# A nanobody against a Rotaria sordida protein-disulfide reductase

The nanobody reviewed here covered a mixed surface on a protein-disulfide reductase from Rotaria sordida: an aspartate-rich helix, loops bearing charged and hydrophobic side chains, and a neighboring tryptophan and proline. All structures and binding effects described were computed, and none was measured.

Target sequence, possibly one domain of the protein: MVMKWSDLLGESLIEVNARRDSNIYRYAPISELDNKVVAIYFAAHWCVPSQNLTPELSTCYTEVQSELQDRFEIVFVSLDEDEKSFNEYFQTMPWKAIPFSDRDRQKNLYEKFKLEGIPTLVVLSADGVLLNPDGCDDIDNKGSDAIRSWSK

Starting nanobody: QVQLVESGGGLVQAGGSLRLSCAASGFALSSSRSWWYRQAPGKEREWVAAINSSGDTTWYADSVKGRFTISRDNAKNTVYLQMNSLKPEDTAVYYCNVKEYYNIYYYSKYWGQGTQVTVSA

Backbone model:
């Protein structure tokens, strides 16, 4: 059975608004994940390994955007304990996120994927099939080619 | 000194079986999540299987589900990959990868040197 992204991630996501005339975030309907491989990125601002990985992941993501924007997306799921920390951290990220207010979804996702720590990058196919329970080492080993490999 | 040492590779005919071992020294696998990766000639390294720190949850890439089994023996501090119904497409160097978590924020990660598996038609 093909899993609906909305059942897993909710009806809308947020991303940092490139224009800063009004709102800091743009709301993105969940349908923007249609037909994409999705990497769910569990991380937190207070976590040093997360802070170390995020710039590397951002570089890899940006490098493949012209090639893969219609086939790949990252969704940040924050383990930060307050919205100020979430906002400070997420504003450094070029991808989408679960809204911070949805704390139940963050907890449910952590349990669903049996996470034992962060950062963790759960990689799912466009049909919701698990491609890698933690793609962080793929990024460490292959950089941008990890994303290309997942998105084939 | 921390080490991961893979063994058990070799040449086998299609349809055969091999059991790979990844023996750890210098830390306990019981506190760690373990992965097997493989890399075929001219291909990207790809994930094959994983086992969580308690050993009660395992994950497999679709290409190996039903044929490969990951397991761990804490007394021997060793992770295994039982490979059955081998195909020529399984030919690769197989690598063990381990993350030892101190808490949810900090971990050390280790890679083995790899062991060659060759499956002939």
């Amino acid at each position: 059975m093909v899993m609906k992204w909305s059942d897993l991630l909710g009806e809308s996501l947020i991303e940092v608004n490139a224009r800063r005339d009004s709102n800091i975030y743009r709301y993105a309907p969940i349908s923007e994940l249609d037909n994409k491989v999705v990497a769910i990125y569990f991380a937190a601002h207070w976590c040093v390994p997360s802070q170390n990985l995020t710039p590397e992941l951002s570089t890899c993501y940006t490098e493949v955007q012209s090639e893969l924007q219609d086939r790949f997306e990252i969704v940040f799921v924050s383990l930060d304990e307050d919205e100020k920390s979430f906002n400070e951290y997420f504003q450094t990220m070029p991808w989408k996120a679960i809204p911070f207010s949805d704390r139940d979804r963050q907890k449910n996702l952590y349990e669903k994927f049996k996470l034992e720590g962060i950062p963790t990058l759960v990689v799912l196919s466009a049909d919701g099939v698990l491609l890698n329970p933690d793609g962080c080492d793929d990024i460490d080993n292959k950089g941008s080619d990890a994303i290309r490999s997942w998105s084939k | 000194q921390v080490q991961l040492v893979e063994s058990g590779g070799g040449l086998v005919q299609a349809g055969g079986s091999l059991r790979l071992s990844c023996a750890a020294s210098g830390f306990a696998l019981s506190s760690s999540r373990s992965w097997w990766y493989r890399q075929a000639p001219g291909k990207e390294r790809e994930w094959v299987a994983a086992i969580n720190s308690s050993g009660d949850t395992t994950w497999y890439a679709d290409s190996v589900k039903g044929r490969f089994t990951i397991s761990r023996d804490n007394a021997k501090n060793t992770v295994y990959l039982q490979m059955n119904s081998l195909k020529p497409e399984d030919t690769a160097v197989y690598y063990c990868n381990v993350k030892e978590y101190y808490n949810i924020y900090y971990y050390s990660k280790y890679w083995g040197q790899g062991t060659q598996v060759t499956v002939s038609a």

Numbering is sequential along each chain and follows no antibody scheme. At the start, binder Arg33 and Ser53 engaged target Glu116, while binder Lys99 and Lys109 paired with the target's aspartates. Binder Trp47 and Trp59 lay around target Pro133, and CDR3 reached target Trp46, Pro49 and Ile118.

## The CDR loops and the target's acidic residues

In the first mutant, N52G with Y105F was predicted to reduce binding. Binder Asn52 had grazed target Glu116, and binder Tyr105 had rested on target Trp46. The mutant could not be placed reliably, so the effects of a more flexible CDR2 and a missing hydroxyl remained unresolved.

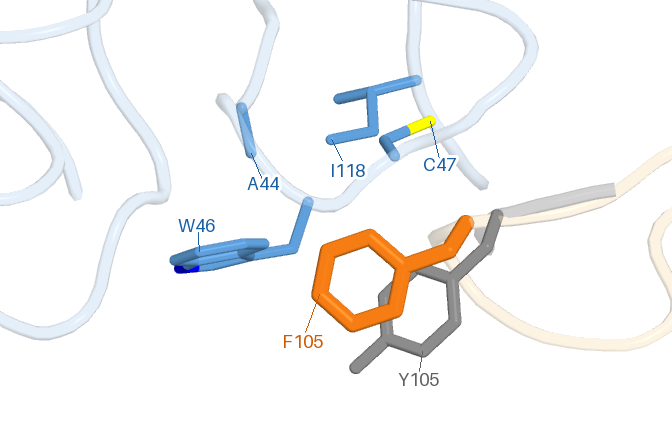
Y105F is shown near target Ala44, Trp46, Cys47 and Ile118, with the old side chain gray, the new one orange and target residues blue. Only one of the repeated predictions is pictured each time, with dashes for its possible hydrogen bonds; the discussion ignores those that don't recur across predictions.

With S53G, Y101K and Y106E, the nanobody was expected to bind less avidly. Binder Ser53 had hydrogen-bonded to target Glu116, and the two tyrosines had covered target Gly117 and Pro49. No dependable pose emerged, and any of the three mutations could have been responsible.

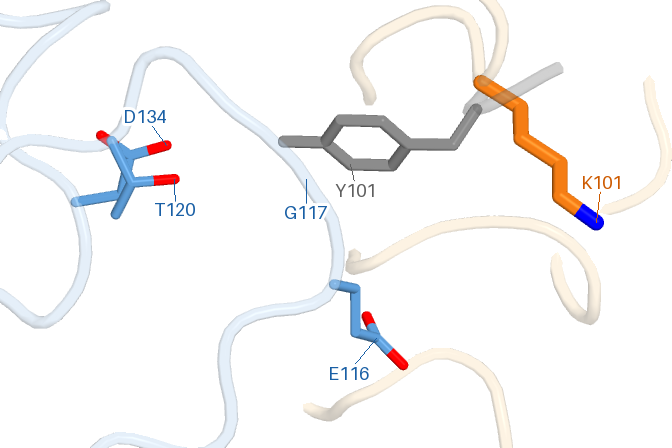
Y101K is overlaid on the earlier pose, near target Glu116, Gly117, Thr120 and Asp134.

With Y107V in place, the binder roughly matched the starting design in predicted binding. The ring's faint contacts with target Ile118 and Pro119 disappeared, while binder Ile104 reached target Trp46. The ring apparently contributed little at this stage, and the mutation was not kept.

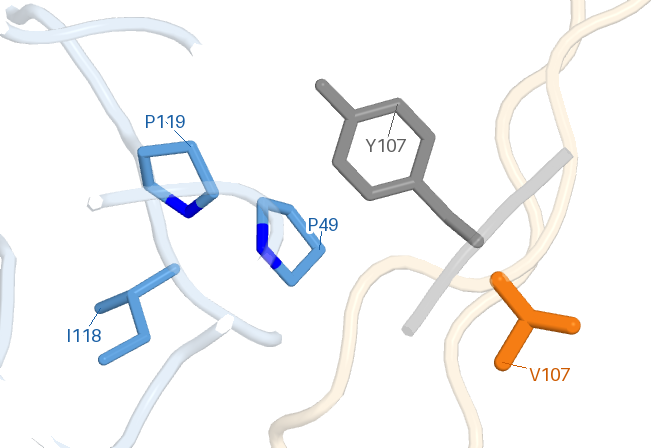
Y107V is shown with target Pro49, Ile118 and Pro119.

The next mutant combined R33Y, S54Y and Y101G, and computed binding was impaired. Binder Arg33 had formed a salt bridge with target Glu116 and a hydrogen bond to the backbone of target Lys114. Binder Ser54 and Tyr101 had touched the same loop. Losing the charge pair was a plausible cause, though the pose was uncertain and no mutation was isolated.

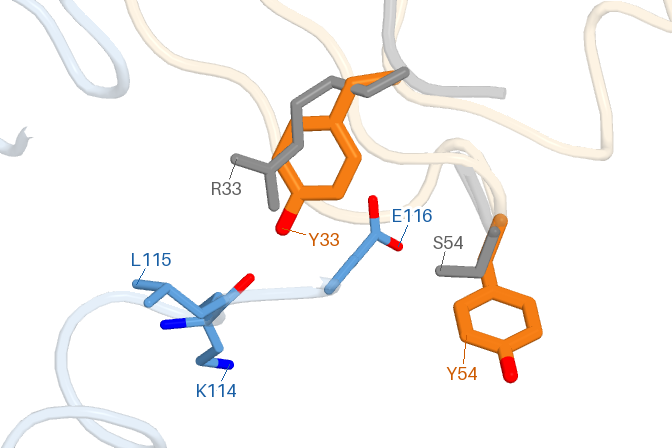
R33Y and S54Y are overlaid on the earlier pose, near target Lys114, Leu115 and Glu116.

Once the binder acquired K109F, the complex was predicted to be less stable. This CDR3 lysine had formed salt bridges with target Asp137 and Asp140. Phenylalanine cannot pair with carboxylates, which probably explained why the mutant found no clear binding position.

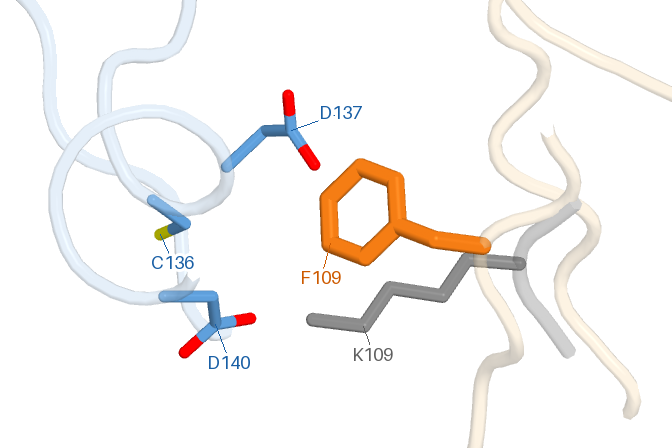
K109F is shown with target Cys136, Asp137 and Asp140.

## CDR3 near target Trp46 and Pro49

When Y106Q was introduced into the starting design, predicted binding improved, and this became the best design so far. The tyrosine had leaned on target Pro49, whereas glutamine had no lasting partner. Binder Ile104 gained contact with target Trp46, and binder Trp111 left target Asp137. Removing the ring may have let CDR3 settle more favorably.

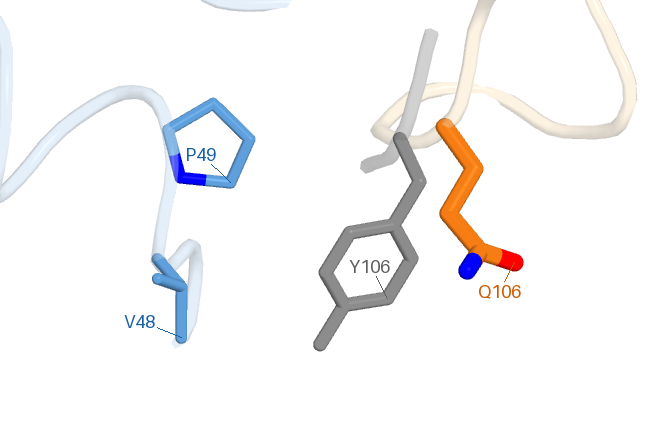
Y106Q is shown with target Val48 and Pro49.

In this new background, I104A sharply reduced predicted binding and left the pose unresolved. Binder Ile104 had nestled against target Trp46 and shared a backbone hydrogen bond with target Ile118. Alanine retains those backbone groups, so isoleucine's branched hydrophobic bulk probably helped seat the loop.

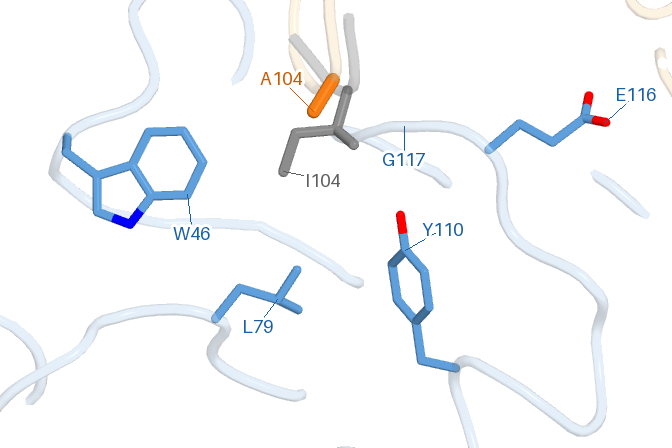
I104A is shown with target Trp46, Leu79, Tyr110, Glu116 and Gly117.

With Q106S and S108D, the nanobody was expected to bind more avidly, and both mutations were carried forward. Neither position held a persistent target contact before or after. Binder Tyr107 gained contact with target Pro49 as binder Ile104 lost target Trp46, suggesting an indirect effect on loop shape.

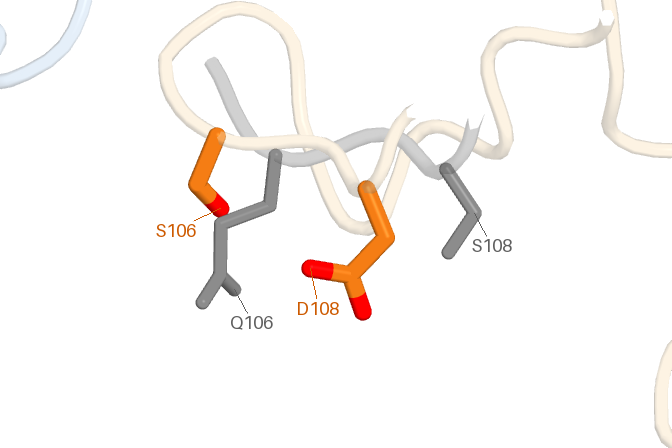
Q106S and S108D are shown, with no target residue close enough to draw.

## CDR2 and CDR3 along the target's charged loop and helix

With T57Y and K109N in place, the binder underperformed the best design so far in predicted binding. Binder Tyr57 kept threonine's contact with target Lys114 and added a hydrogen bond. Binder Asn109 offered only a hydrogen bond to target Asp137 in place of the lysine's salt bridges. Among other shifts, binder Glu44 paired with target Lys142 and binder Trp59 lost target Pro133. Together with K109F, this suggested that positive charge mattered at position 109.

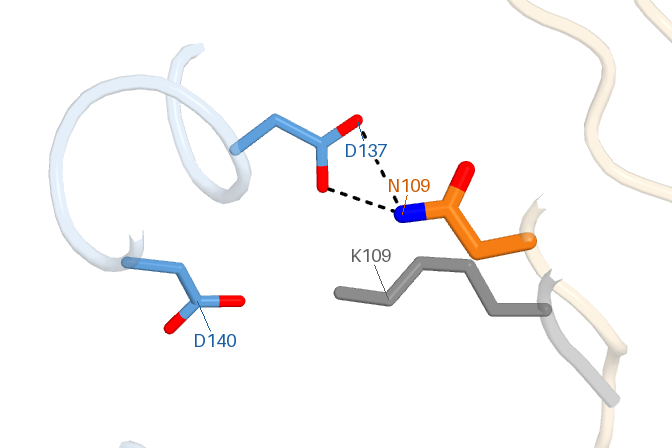
K109N is shown with target Asp137 and Asp140.

The binder was next changed by S53G alone, which impaired modelled binding. Its backbone still hydrogen-bonded to target Glu116, but the hydroxyl's bond was gone. Binder Arg33 also exchanged its salt bridge to that glutamate for a backbone hydrogen bond. The serine may therefore have held the carboxylate in position for the arginine.

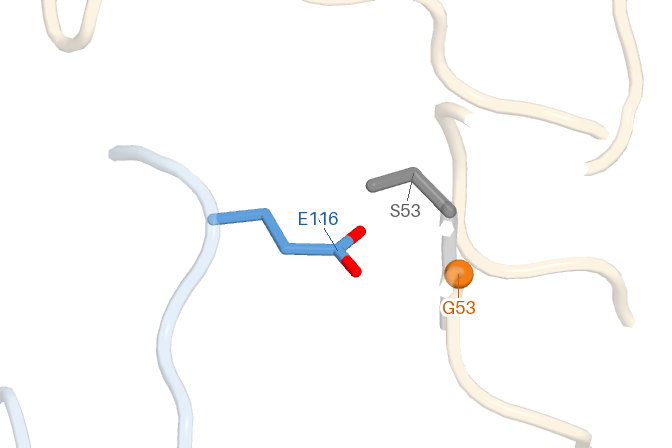
S53G is shown with target Glu116.

Given N52I and S53Y, the complex was predicted to be far less stable. Both original residues had sat against target Glu116, with the serine supplying hydrogen bonds. Bulkier, more hydrophobic replacements may have crowded this polar site, although there was no trustworthy pose to confirm it.

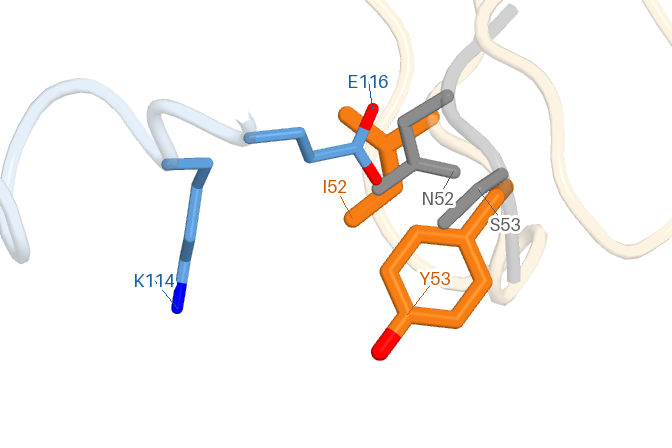
S53Y and N52I are shown with target Lys114 and Glu116.

When W59E, Y101N and Y107L entered the best design so far, predicted binding was greatly weakened. The tryptophan had covered target Lys114, Leu130 and Pro133. Binder Tyr101 had lain over target Glu116 and Gly117, and binder Tyr107 against target Pro49 and Pro119. Removing three aromatic side chains probably cost too much packing, but the uncertain structure could not apportion the loss.

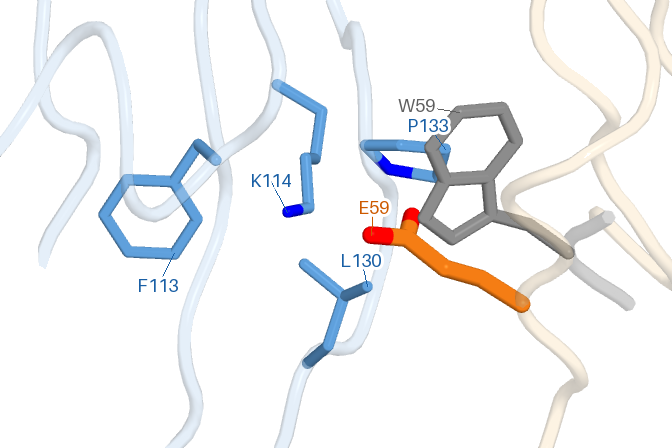
W59E is shown with target Phe113, Lys114, Leu130 and Pro133.

In the next mutant, A28S, N52T and E100N greatly boosted predicted binding, and all three were retained. Binder Thr52 only brushed target Glu116, as asparagine had, while binder positions 28 and 100 still had no regular partner on the target. The contacts did not explain the gain.

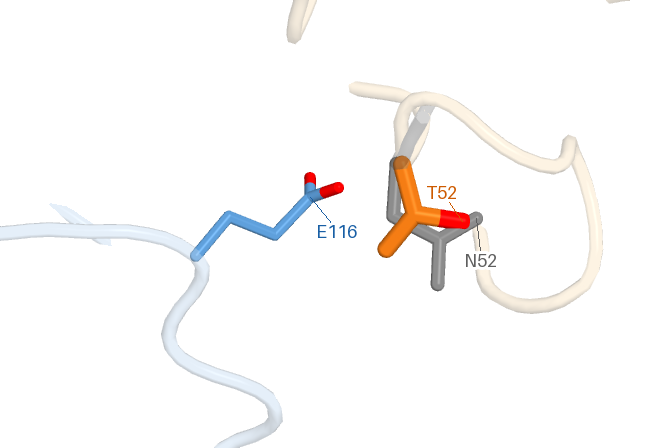
N52T is shown with target Glu116.

With T52N and I104D, the nanobody was expected to bind far less avidly. The first mutation reversed a change beside target Glu116, and the second replaced the isoleucine whose backbone bonded to target Ile118. No convincing pose was found. A carboxylate may have been ill suited near target Leu79 and Glu116, but the reversion could also have contributed.

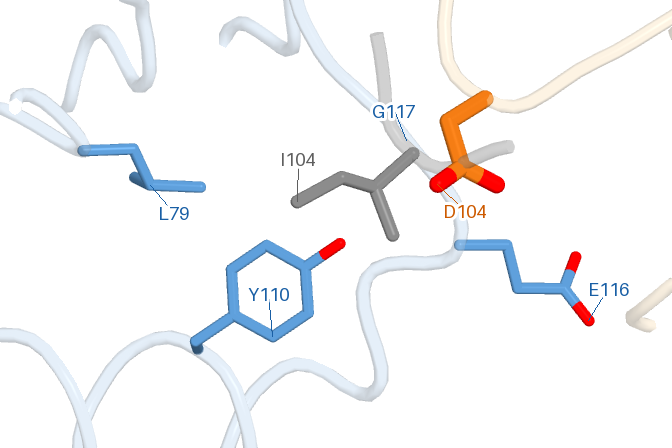
I104D is shown with target Leu79, Tyr110, Glu116 and Gly117.

With T52K in place, the binder fell short of the best design so far in computed binding. Where threonine had skimmed target Glu116, lysine pressed against target Lys114 and Glu116 without forming a salt bridge. Binder Thr57 lost its contact with target Lys114, so crowding or repulsion between the lysines may have outweighed the added packing.

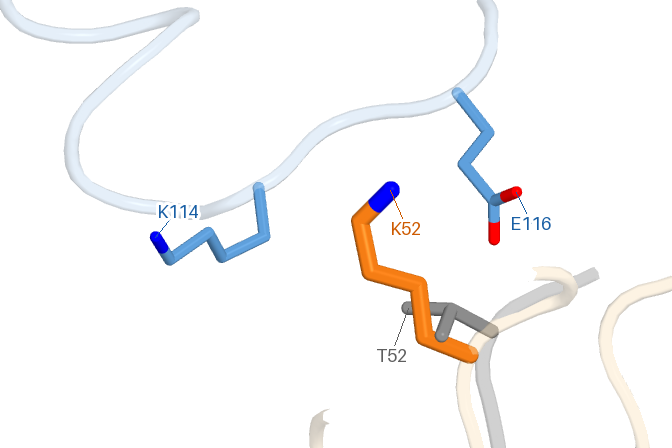
T52K is shown with target Lys114 and Glu116.

## CDR1 and the central stretch of CDR3

The binder was then changed by S34A and Y102P, which enhanced predicted binding, and both were kept. Neither site consistently touched the target before or after, but binder Lys99 regained the salt bridge to target Asp137 seen at the start. Proline may have stiffened CDR3, or alanine may have adjusted internal packing.

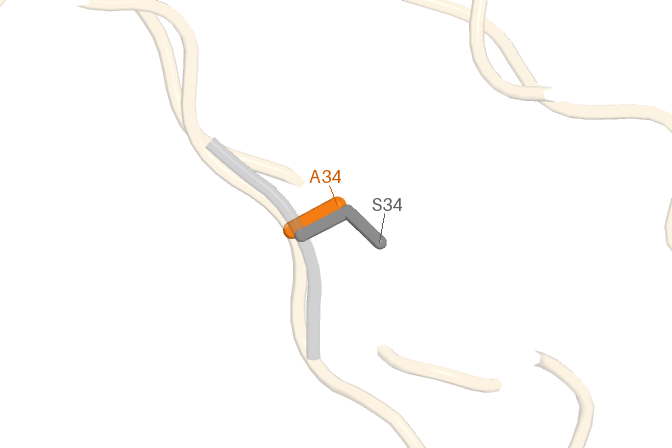
S34A is shown, with no target residue close enough to draw.

Once the binder acquired K99R, I104H and Y105K, the modelled complex was far less stable. Binder Arg99 preserved the salt bridges to target Asp134 and Asp137. However, the backbone bond to target Ile118 passed from binder position 104 to Lys105, which also lay against target Trp46, leaving binder His104 with only glancing contacts. Binder Ser106 replaced Tyr107 at target Pro49. This apparent slip of CDR3 by one residue may have caused the loss.

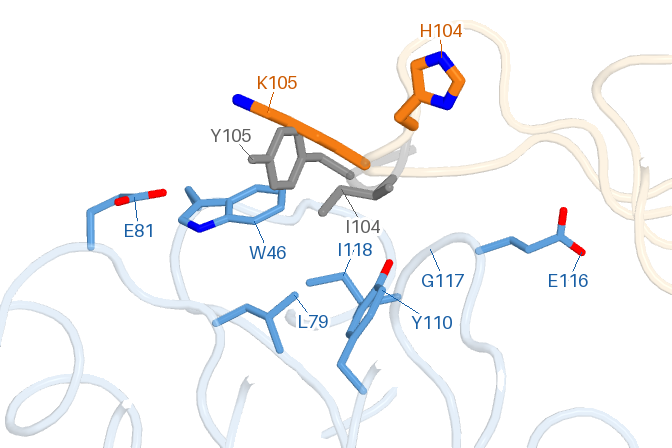
Y105K and I104H are shown with target Trp46, Leu79, Glu81, Tyr110, Glu116, Gly117 and Ile118.

## The whole interface

The best design overall carried A28S, S34A, N52T, E100N, Y102P, Y106S and S108D. It was predicted to bind far better than the starting nanobody, with a confidently modelled interface.

Final nanobody: QVQLVESGGGLVQAGGSLRLSCAASGFSLSSSRAWWYRQAPGKEREWVAAITSSGDTTWYADSVKGRFTISRDNAKNTVYLQMNSLKPEDTAVYYCNVKNYPNIYSYDKYWGQGTQVTVSA

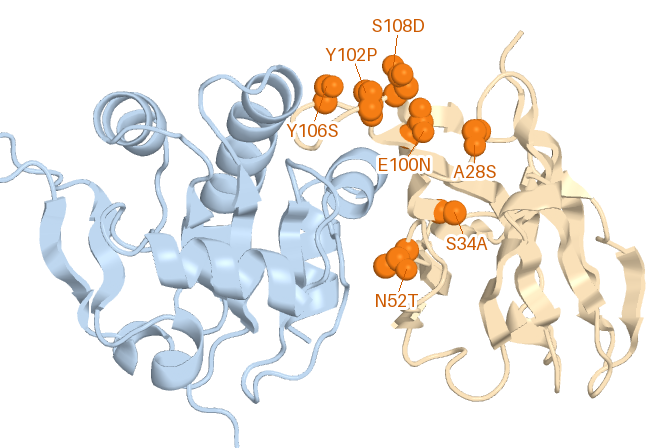
The final complex is shown with the target pale blue, the binder pale orange and side chains that differ from the start as orange spheres.

The predictions favored positive side chains facing the target's acids: binder Lys109 at target Asp137 and Asp140, binder Lys99 at target Asp134 and Asp137, and binder Arg33 at target Glu116, supported by the small hydroxyl side chain of binder Ser53. They also favored hydrophobic Ile104 in the binder, its backbone paired with target Ile118. The binder's aromatic Trp47, Trp59, Tyr101 and Tyr107 supplied packing, although single mutations made the clearest case for retaining Ser53, Ile104 and Lys109.

Predicted gains came from positions that ended up with little or no direct contact, including a smaller polar residue at binder position 106. In the binder, the predictions argued against neutralizing position 109, shrinking or adding polarity at 104, placing large side chains at 52 or 53, and removing several aromatic contacts at once.